Student: How does the starting design sit on its target, the fusaristatin A biosynthesis cluster protein FGSG_08206?

Target: MFAFKRSSCYFQVSNKIVKNGQIRGYISVADRVHRVTMFKMPKAEDQQRFLEQCRKMAADNQRNGSPYILSMVAGPAEDGPRTEGYTFVNKTEFASMEDMKYYETECPAHGEVKKVLGEITIDGMMTVFFKPQATGGA

Starting minibinder: SPVEEYIRRKKSVWVQFLMPALTEAPVALEQKYLKDSLKNLGFTEAEAQEVFNRLLALGREALERWRREREARGGSGAARAAQ

Modelled complex:
Amino acid sequence: MFAFKRSSCYFQVSNKIVKNGQIRGYISVADRVHRVTMFKMPKAEDQQRFLEQCRKMAADNQRNGSPYILSMVAGPAEDGPRTEGYTFVNKTEFASMEDMKYYETECPAHGEVKKVLGEITIDGMMTVFFKPQATGGA
Amino acid sequence: SPVEEYIRRKKSVWVQFLMPALTEAPVALEQKYLKDSLKNLGFTEAEAQEVFNRLLALGREALERWRREREARGGSGAARAAQ
């Protein structure tokens, strides 16, 4: 049974309840924890190496034997006069703060990302995470 | 030195990985990932240990600075932002 939340702008059109503890796609974007990391990563070859590791993380992530990263998007920043030297962005989404904290300190797939970040040139990095208070879009 | 240069370039990255671990979990995994990176870059075990010890200290300083700054932004109340 689906309860309609007062703040939701979208209907849950279809959710796949994944058995065996997997949670995929049934948690509304508005109910997730969102995390954004931006990098000052000046070398294009480093960006491509990092992007490949992000792809591996999206494929390999597990908590208790099941994927738990609900969404990952990543890529080089588009060029522009307002970038402040940030050249690459990775955005992830989680079902809960607990899953986000597991990502931060326990996830082996994210650990492999940390190894790459330790080897390539990074001139700066920022991370924020949040629970949406507004959603929308077409 | 190579150690000093690595620390200068990478402190912001490793401080961001260490701060959550310092508050919620053992830092053993961060130590492992850091030392694996340093091994791949050709550092010795002694150099890698030195880098880790210094970044750990910087991570602790960063966490304490954040707590003090949080306390000041929270106003004159005795608010504590420990995690």

Tutor: Two binder helices form the interface. The first lays Val13, Trp14 and Phe17 against the target surface around Leu117, Gly118, Ile122 and Met125. The second runs along the target helix bearing Lys114, Lys115 and Glu119. All structures and outcomes here are computed, and none is confirmed by experiment.

Student: The first design swaps binder Pro20 to Glu and Ser37 to Ala. Pro20 rests on target Glu104, while Ser37 hydrogen-bonds to the Lys115 backbone and touches Gly118 and Glu119. What happens?

Tutor: It ranks higher and becomes the running best. Glu20 forms a salt bridge with target Arg35, despite lying near the like-charged Glu104. Ala37 fits against Lys115, Gly118 and Glu119. The new charge pair and a small, helix-friendly side chain may both contribute.

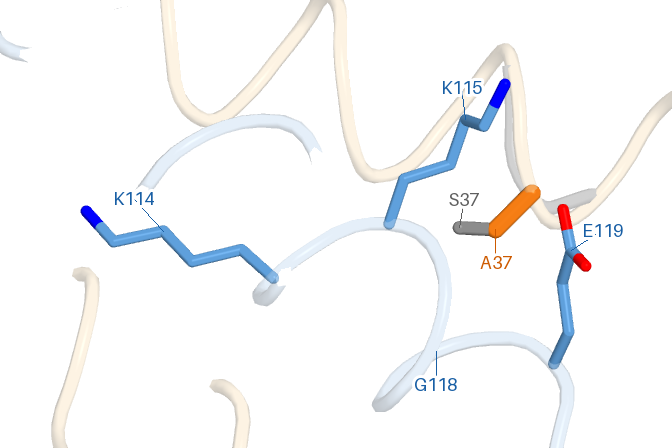
Ser37 to Ala beside target Lys115, Gly118 and Glu119, with the old side chain gray, the new orange and target residues blue. Here and below, any dashes link polar atoms that lie close in one sampled model; the text follows the consensus of the predictions, so the two can differ.

Student: On that background, what about Ser12 to Glu, Pro26 to Glu and Glu30 to Gln? Ser12 grazes target Gly124, Pro26 has no steady partner, and Glu30 pairs with Lys114.

Tutor: The calculation favors it, so these swaps join the running best. Glu12 hydrogen-bonds to the target's Met125 backbone, Glu26 to Thr105, and Gln30 to both Lys114 and the Thr105 backbone. Together, these bonds plausibly outweigh the lost salt bridge and Glu26's closeness to the negative Glu106.

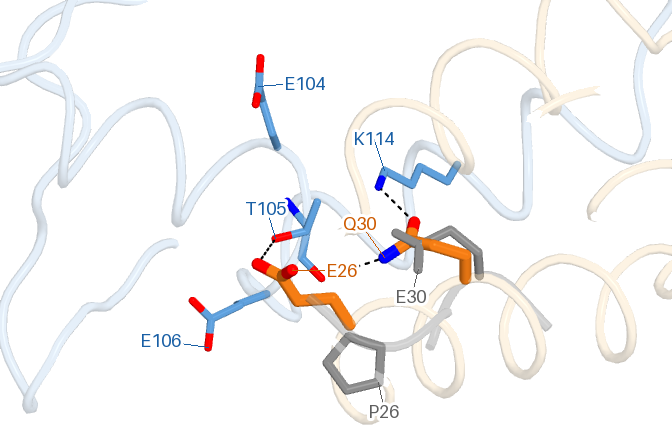
Glu30 to Gln and Pro26 to Glu near target Thr105, Glu106 and Lys114.

Student: Consider Glu20 to Gln, Gln30 to Leu and Ala37 to Lys. The old residues meet target Arg35, Thr105 and Gly118, respectively.

Tutor: It is far less likely to bind, by the model, and has no reliable placement. Gln lacks the charge for Arg35, Leu's side chain cannot hydrogen-bond, and Lys may crowd the target helix.

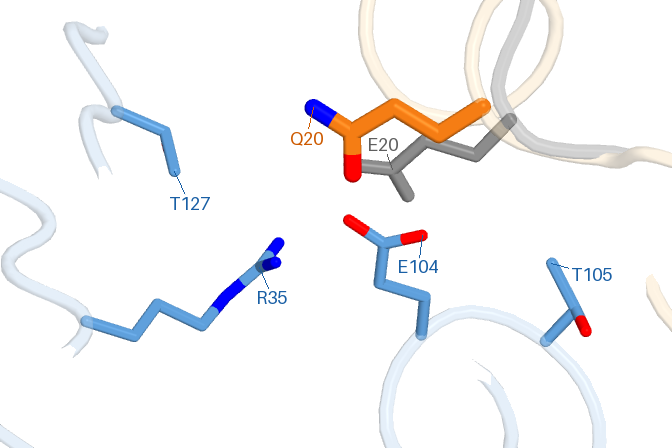
Glu20 to Gln, overlaid on the earlier pose, near target Arg35 and Glu104.

Student: Back on the running best, Glu12 bonds to target Met125, Val13 touches Ile122 and Met125, and Asp36 leans on Lys115. What of Glu12 to Gln, Val13 to Ala and Asp36 to Trp?

Tutor: That ranks much lower. Gln12 keeps the bond and Trp36 still meets Lys115, but Ala13 misses Ile122, and binder Lys10 loses backbone bonds to Leu117 and Gly118. Thinner nonpolar packing may loosen the first helix.

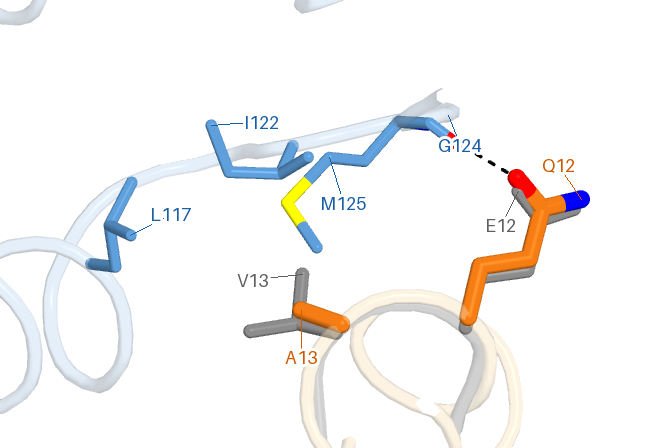
Val13 to Ala and Glu12 to Gln near target Ile122 and Met125.

Student: How about Trp14 to Ser and Phe17 to Gln? Trp14 covers target Lys114 and Gly118, and Phe17 contacts Lys114, Leu117 and Met125.

Tutor: The pair is expected to hurt badly, and the model finds no convincing arrangement. Smaller polar side chains probably cannot replace the surface those rings bury.

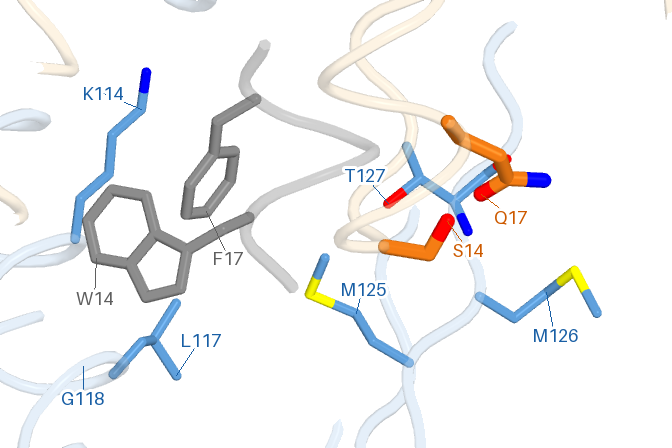
Phe17 to Gln and Trp14 to Ser, overlaid on the earlier pose, near target Leu117, Gly118 and Met125.

Student: And Tyr6 to Phe with Gln30 to Phe? Tyr6 hydrogen-bonds to the target's Gly118 backbone, and Gln30 to Thr105 and Lys114.

Tutor: It is strongly disfavored by the calculation. Phe6 only brushes Gly118, and Phe30 finds no lasting contact. Both swaps remove hydrogen-bonding groups, apparently without gaining packing in return.

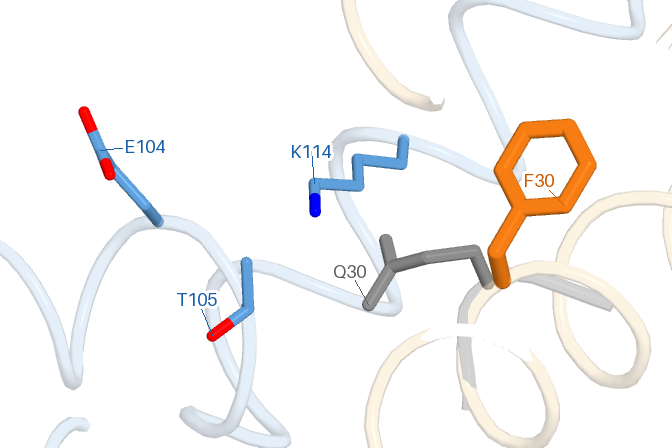
Gln30 to Phe near target Thr105 and Lys114.

Student: Take Val13 to Ala, Glu26 to Arg and Tyr33 to Phe. Val13 sits on target Ile122 and Met125, Glu26 bonds to Thr105, and Tyr33 lies over Gly111.

Tutor: The ranking drops steeply, with no dependable pose. Arg might seem suited to nearby Glu106, but any benefit could be swamped by lost packing at 13 or a disrupted Thr105 bond.

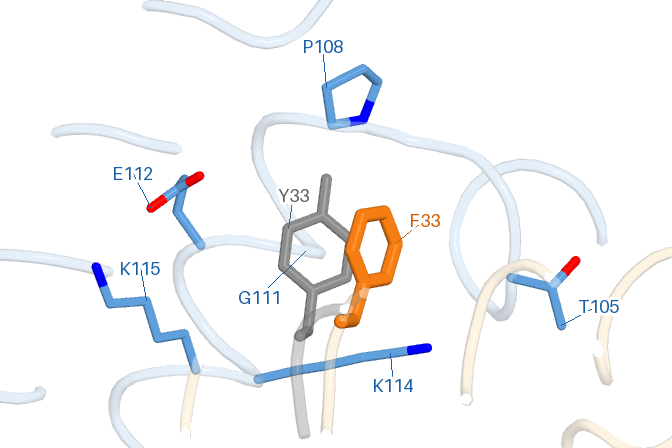
Tyr33 to Phe, overlaid on the earlier pose, near target Gly111 and Lys115.

Student: What about Val13 to Ile, Glu26 to Leu and Ala37 to Asp? Val13 and Glu26 have those same partners, and Ala37 nestles against target Lys115, Gly118 and Glu119.

Tutor: Binding is far less likely, by the model, which cannot place this design with confidence. Ile is a mild change, but Leu gives up the Thr105 bond, and Asp would put negative charge beside Glu119.

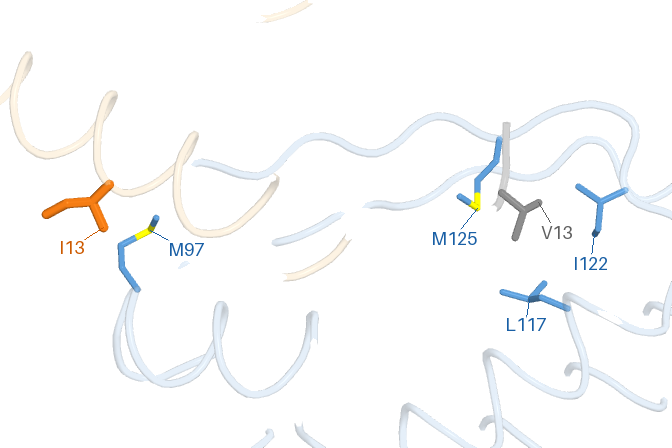
Val13 to Ile, overlaid on the earlier pose, near target Leu117, Ile122 and Met125.

Student: Suppose Val13, on target Ile122 and Met125, goes to Phe, and Tyr33, on Gly111, goes to His.

Tutor: That ranks far below the running best. His33 touches Gly111 and Lys114. Phe13 trades Ile122 for Leu117, while binder Phe17 loses Leu117 and Glu12 loses its Met125 bond. The larger ring may displace its neighbors.

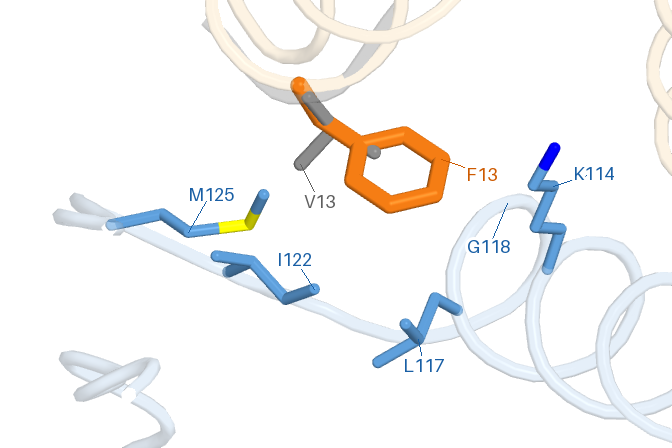
Val13 to Phe among target Leu117, Ile122 and Met125.

Student: How do Gln16 to Leu, Phe17 to Met and Glu20 to Ile fare? Gln16 bonds to target Thr127, Phe17 spans Lys114, Leu117 and Met125, and Glu20 pairs with Arg35.

Tutor: They are expected to hurt greatly. Leu16 touches Met125, Met17 keeps only Lys114, and Ile20 rests on Glu104 and Thr105. Those contacts seem a poor trade for the hydrogen bond, aromatic packing and salt bridge.

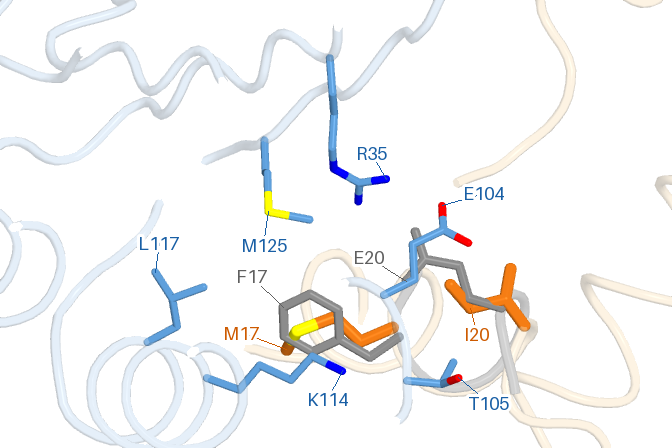
Glu20 to Ile and Phe17 to Met near target Arg35, Lys114 and Met125.

Student: And Glu20 to Ser with Glu26 to Leu, where the glutamates engage target Arg35 and Thr105?

Tutor: The calculation heavily disfavors it and settles on no clear pose. Removing two polar anchors may matter more than easing repulsion from target Glu104 and Glu106.

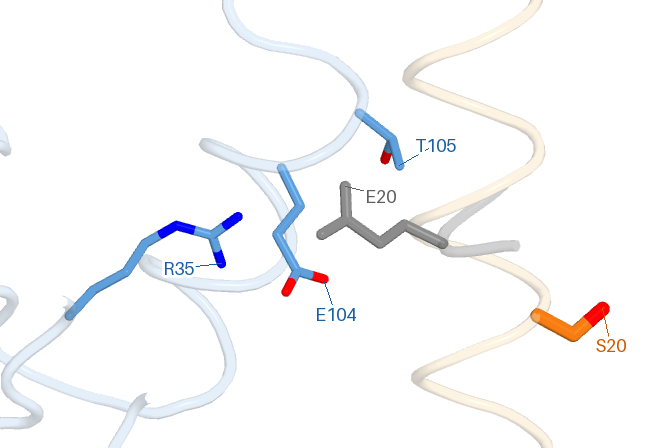
Glu20 to Ser, overlaid on the earlier pose, near target Arg35 and Glu104.

Student: Trp14 covers target Lys114 and Gly118, while Ala37 and Leu41 both touch Glu119. What comes of Trp14 to Tyr, Ala37 to Ser and Leu41 to Ser?

Tutor: A much lower rank. Tyr14 hydrogen-bonds to the backbone of Lys114 and Gly118, and Ser37 to that of Lys115, but neither serine sits firmly on Glu119. Binder Lys10, Glu12 and Gln16 also lose bonds. The new bonds evidently fail to compensate.

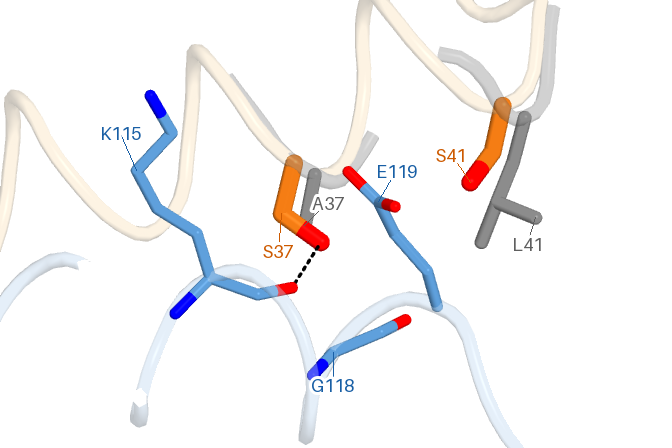
Ala37 to Ser and Leu41 to Ser near target Lys115, Gly118 and Glu119.

Student: What about Met19 to Pro, Glu20 to Asp and Leu58 to Glu? Only Glu20 has steady target partners, Arg35 and Glu104.

Tutor: This design is much less likely to bind, by the model. None of the new residues holds a target contact. Asp may be too short to reach Arg35, though proline could also distort the first helix, and Glu58 could unsettle the fold.

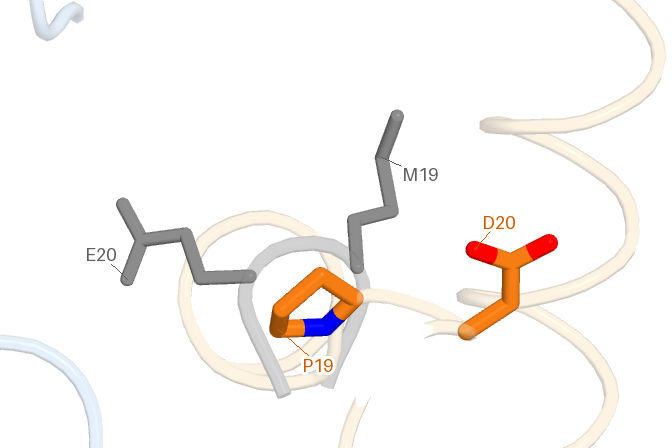
Glu20 to Asp and Met19 to Pro, with the old binder overlaid on the new pose and no target residue close enough to draw.

Student: Consider Glu26 to Ser, Gln30 to Val and Tyr33 to Lys. Glu26 and Gln30 bond to target Thr105, Gln30 also to Lys114, and Tyr33 covers Gly111.

Tutor: It ranks lower, though the drop is less severe. Lys33 stays on Gly111 and gains a salt bridge with Glu112. Ser26 touches Thr105 without bonding, and Val30 only skims Lys114. The lost hydrogen bonds probably outweigh the gain.

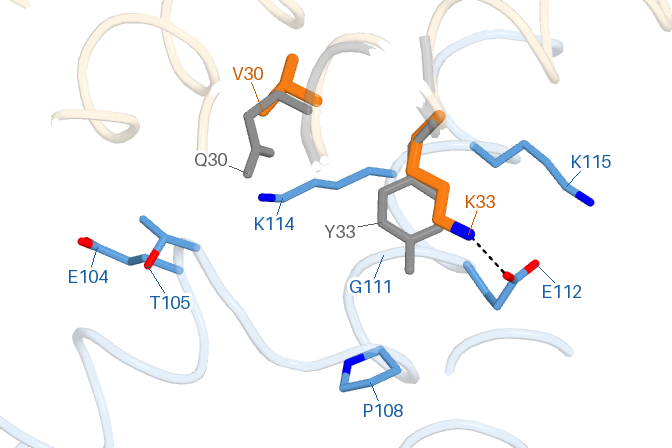
Tyr33 to Lys and Gln30 to Val near target Thr105, Glu112 and Lys114.

Student: And Arg9 to Ala, Glu26 to Arg and Ala37 to Pro? Arg9 grazes target Thr121 and Ile122, Glu26 bonds to Thr105, and Ala37 lies against Gly118.

Tutor: These are expected to hurt severely, and the placement is uncertain. Proline may kink the second helix just where it meets the target, although the other swaps could contribute.

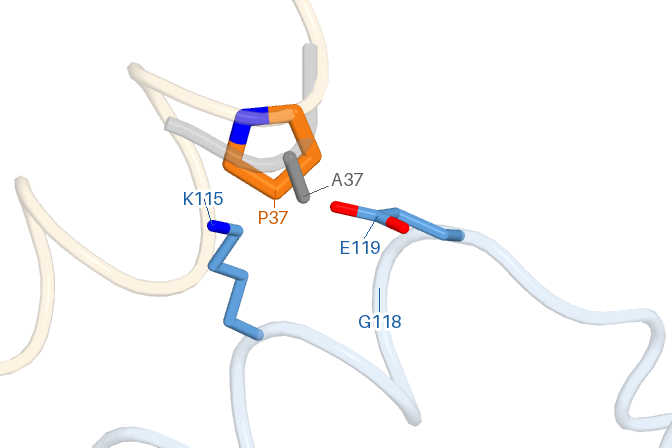
Ala37 to Pro, overlaid on the earlier pose, near target Lys115, Gly118 and Glu119.

Student: What of Glu12 to Thr, Gln30 to Gly and Asp36 to Trp? Glu12 bonds to target Met125, Gln30 to Thr105 and Lys114, and Asp36 touches Lys115.

Tutor: It is sharply disfavored by the calculation. Thr12 merely touches Met125, Gly30 has no steady partner, and Trp36 lies across Glu112 and Lys115. The added bulk apparently cannot replace the hydrogen bonds, and glycine may weaken the helix.

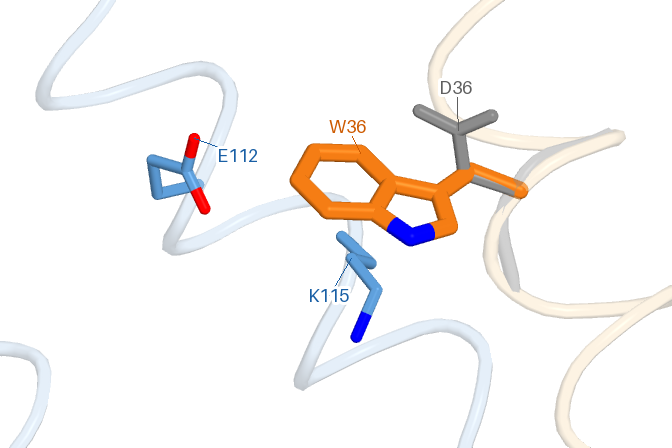
Asp36 to Trp beside target Glu112 and Lys115.

Student: How about Val13 to Phe, Phe17 to Gln and Ala37 to Glu? Val13 and Phe17 share target Met125, and Ala37 adjoins Glu119.

Tutor: It ranks far lower and yields no trustworthy pose. Moving the ring from 17 to 13 may spoil the nonpolar fit, and Glu37 could be repelled by Glu119.

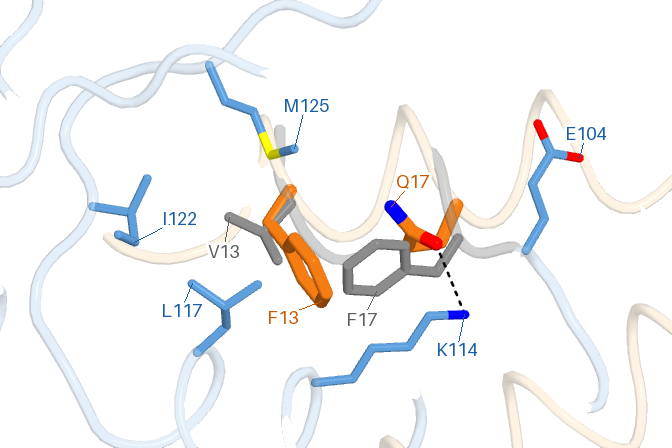
Val13 to Phe and Phe17 to Gln near target Leu117, Ile122 and Met125.

Student: Which design is best overall?

Tutor: The second, carrying Glu12, Glu20, Glu26, Gln30 and Ala37. It ranks far above the start, with a confidently predicted interface.

Its sequence: SPVEEYIRRKKEVWVQFLMEALTEAEVALQQKYLKDALKNLGFTEAEAQEVFNRLLALGREALERWRREREARGGSGAARAAQ

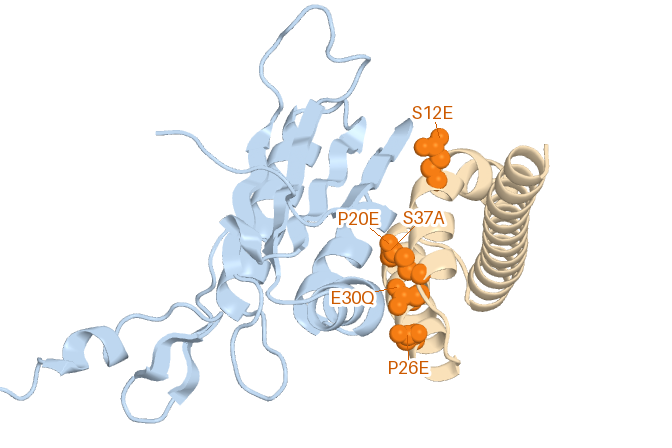
The final complex, with the target pale blue, the binder pale orange and changed side chains as orange spheres.

Student: So what does this target want from a binder?

Tutor: Swaps always come in groups here, so single-position preferences are inferences. The predictions favor a nonpolar center, with compact Val13 and aromatic Trp14 and Phe17 covering the target from Lys114 to Met125. Small Ala37 suits the close approach to Gly118, and Leu41 rests on Glu119.

Around these, they favor polar side chains that reach their partners. Binder Tyr6, Lys10 and Glu12 bond to exposed target backbone, Gln16 to Thr127, Glu26 and Gln30 to Thr105, and Asn40 to Glu119, while Glu20 pairs with Arg35. They disfavor designs that resize 13, strip the rings from 14 and 17, put charge or proline at 37, or replace the polar anchors with short or greasy side chains.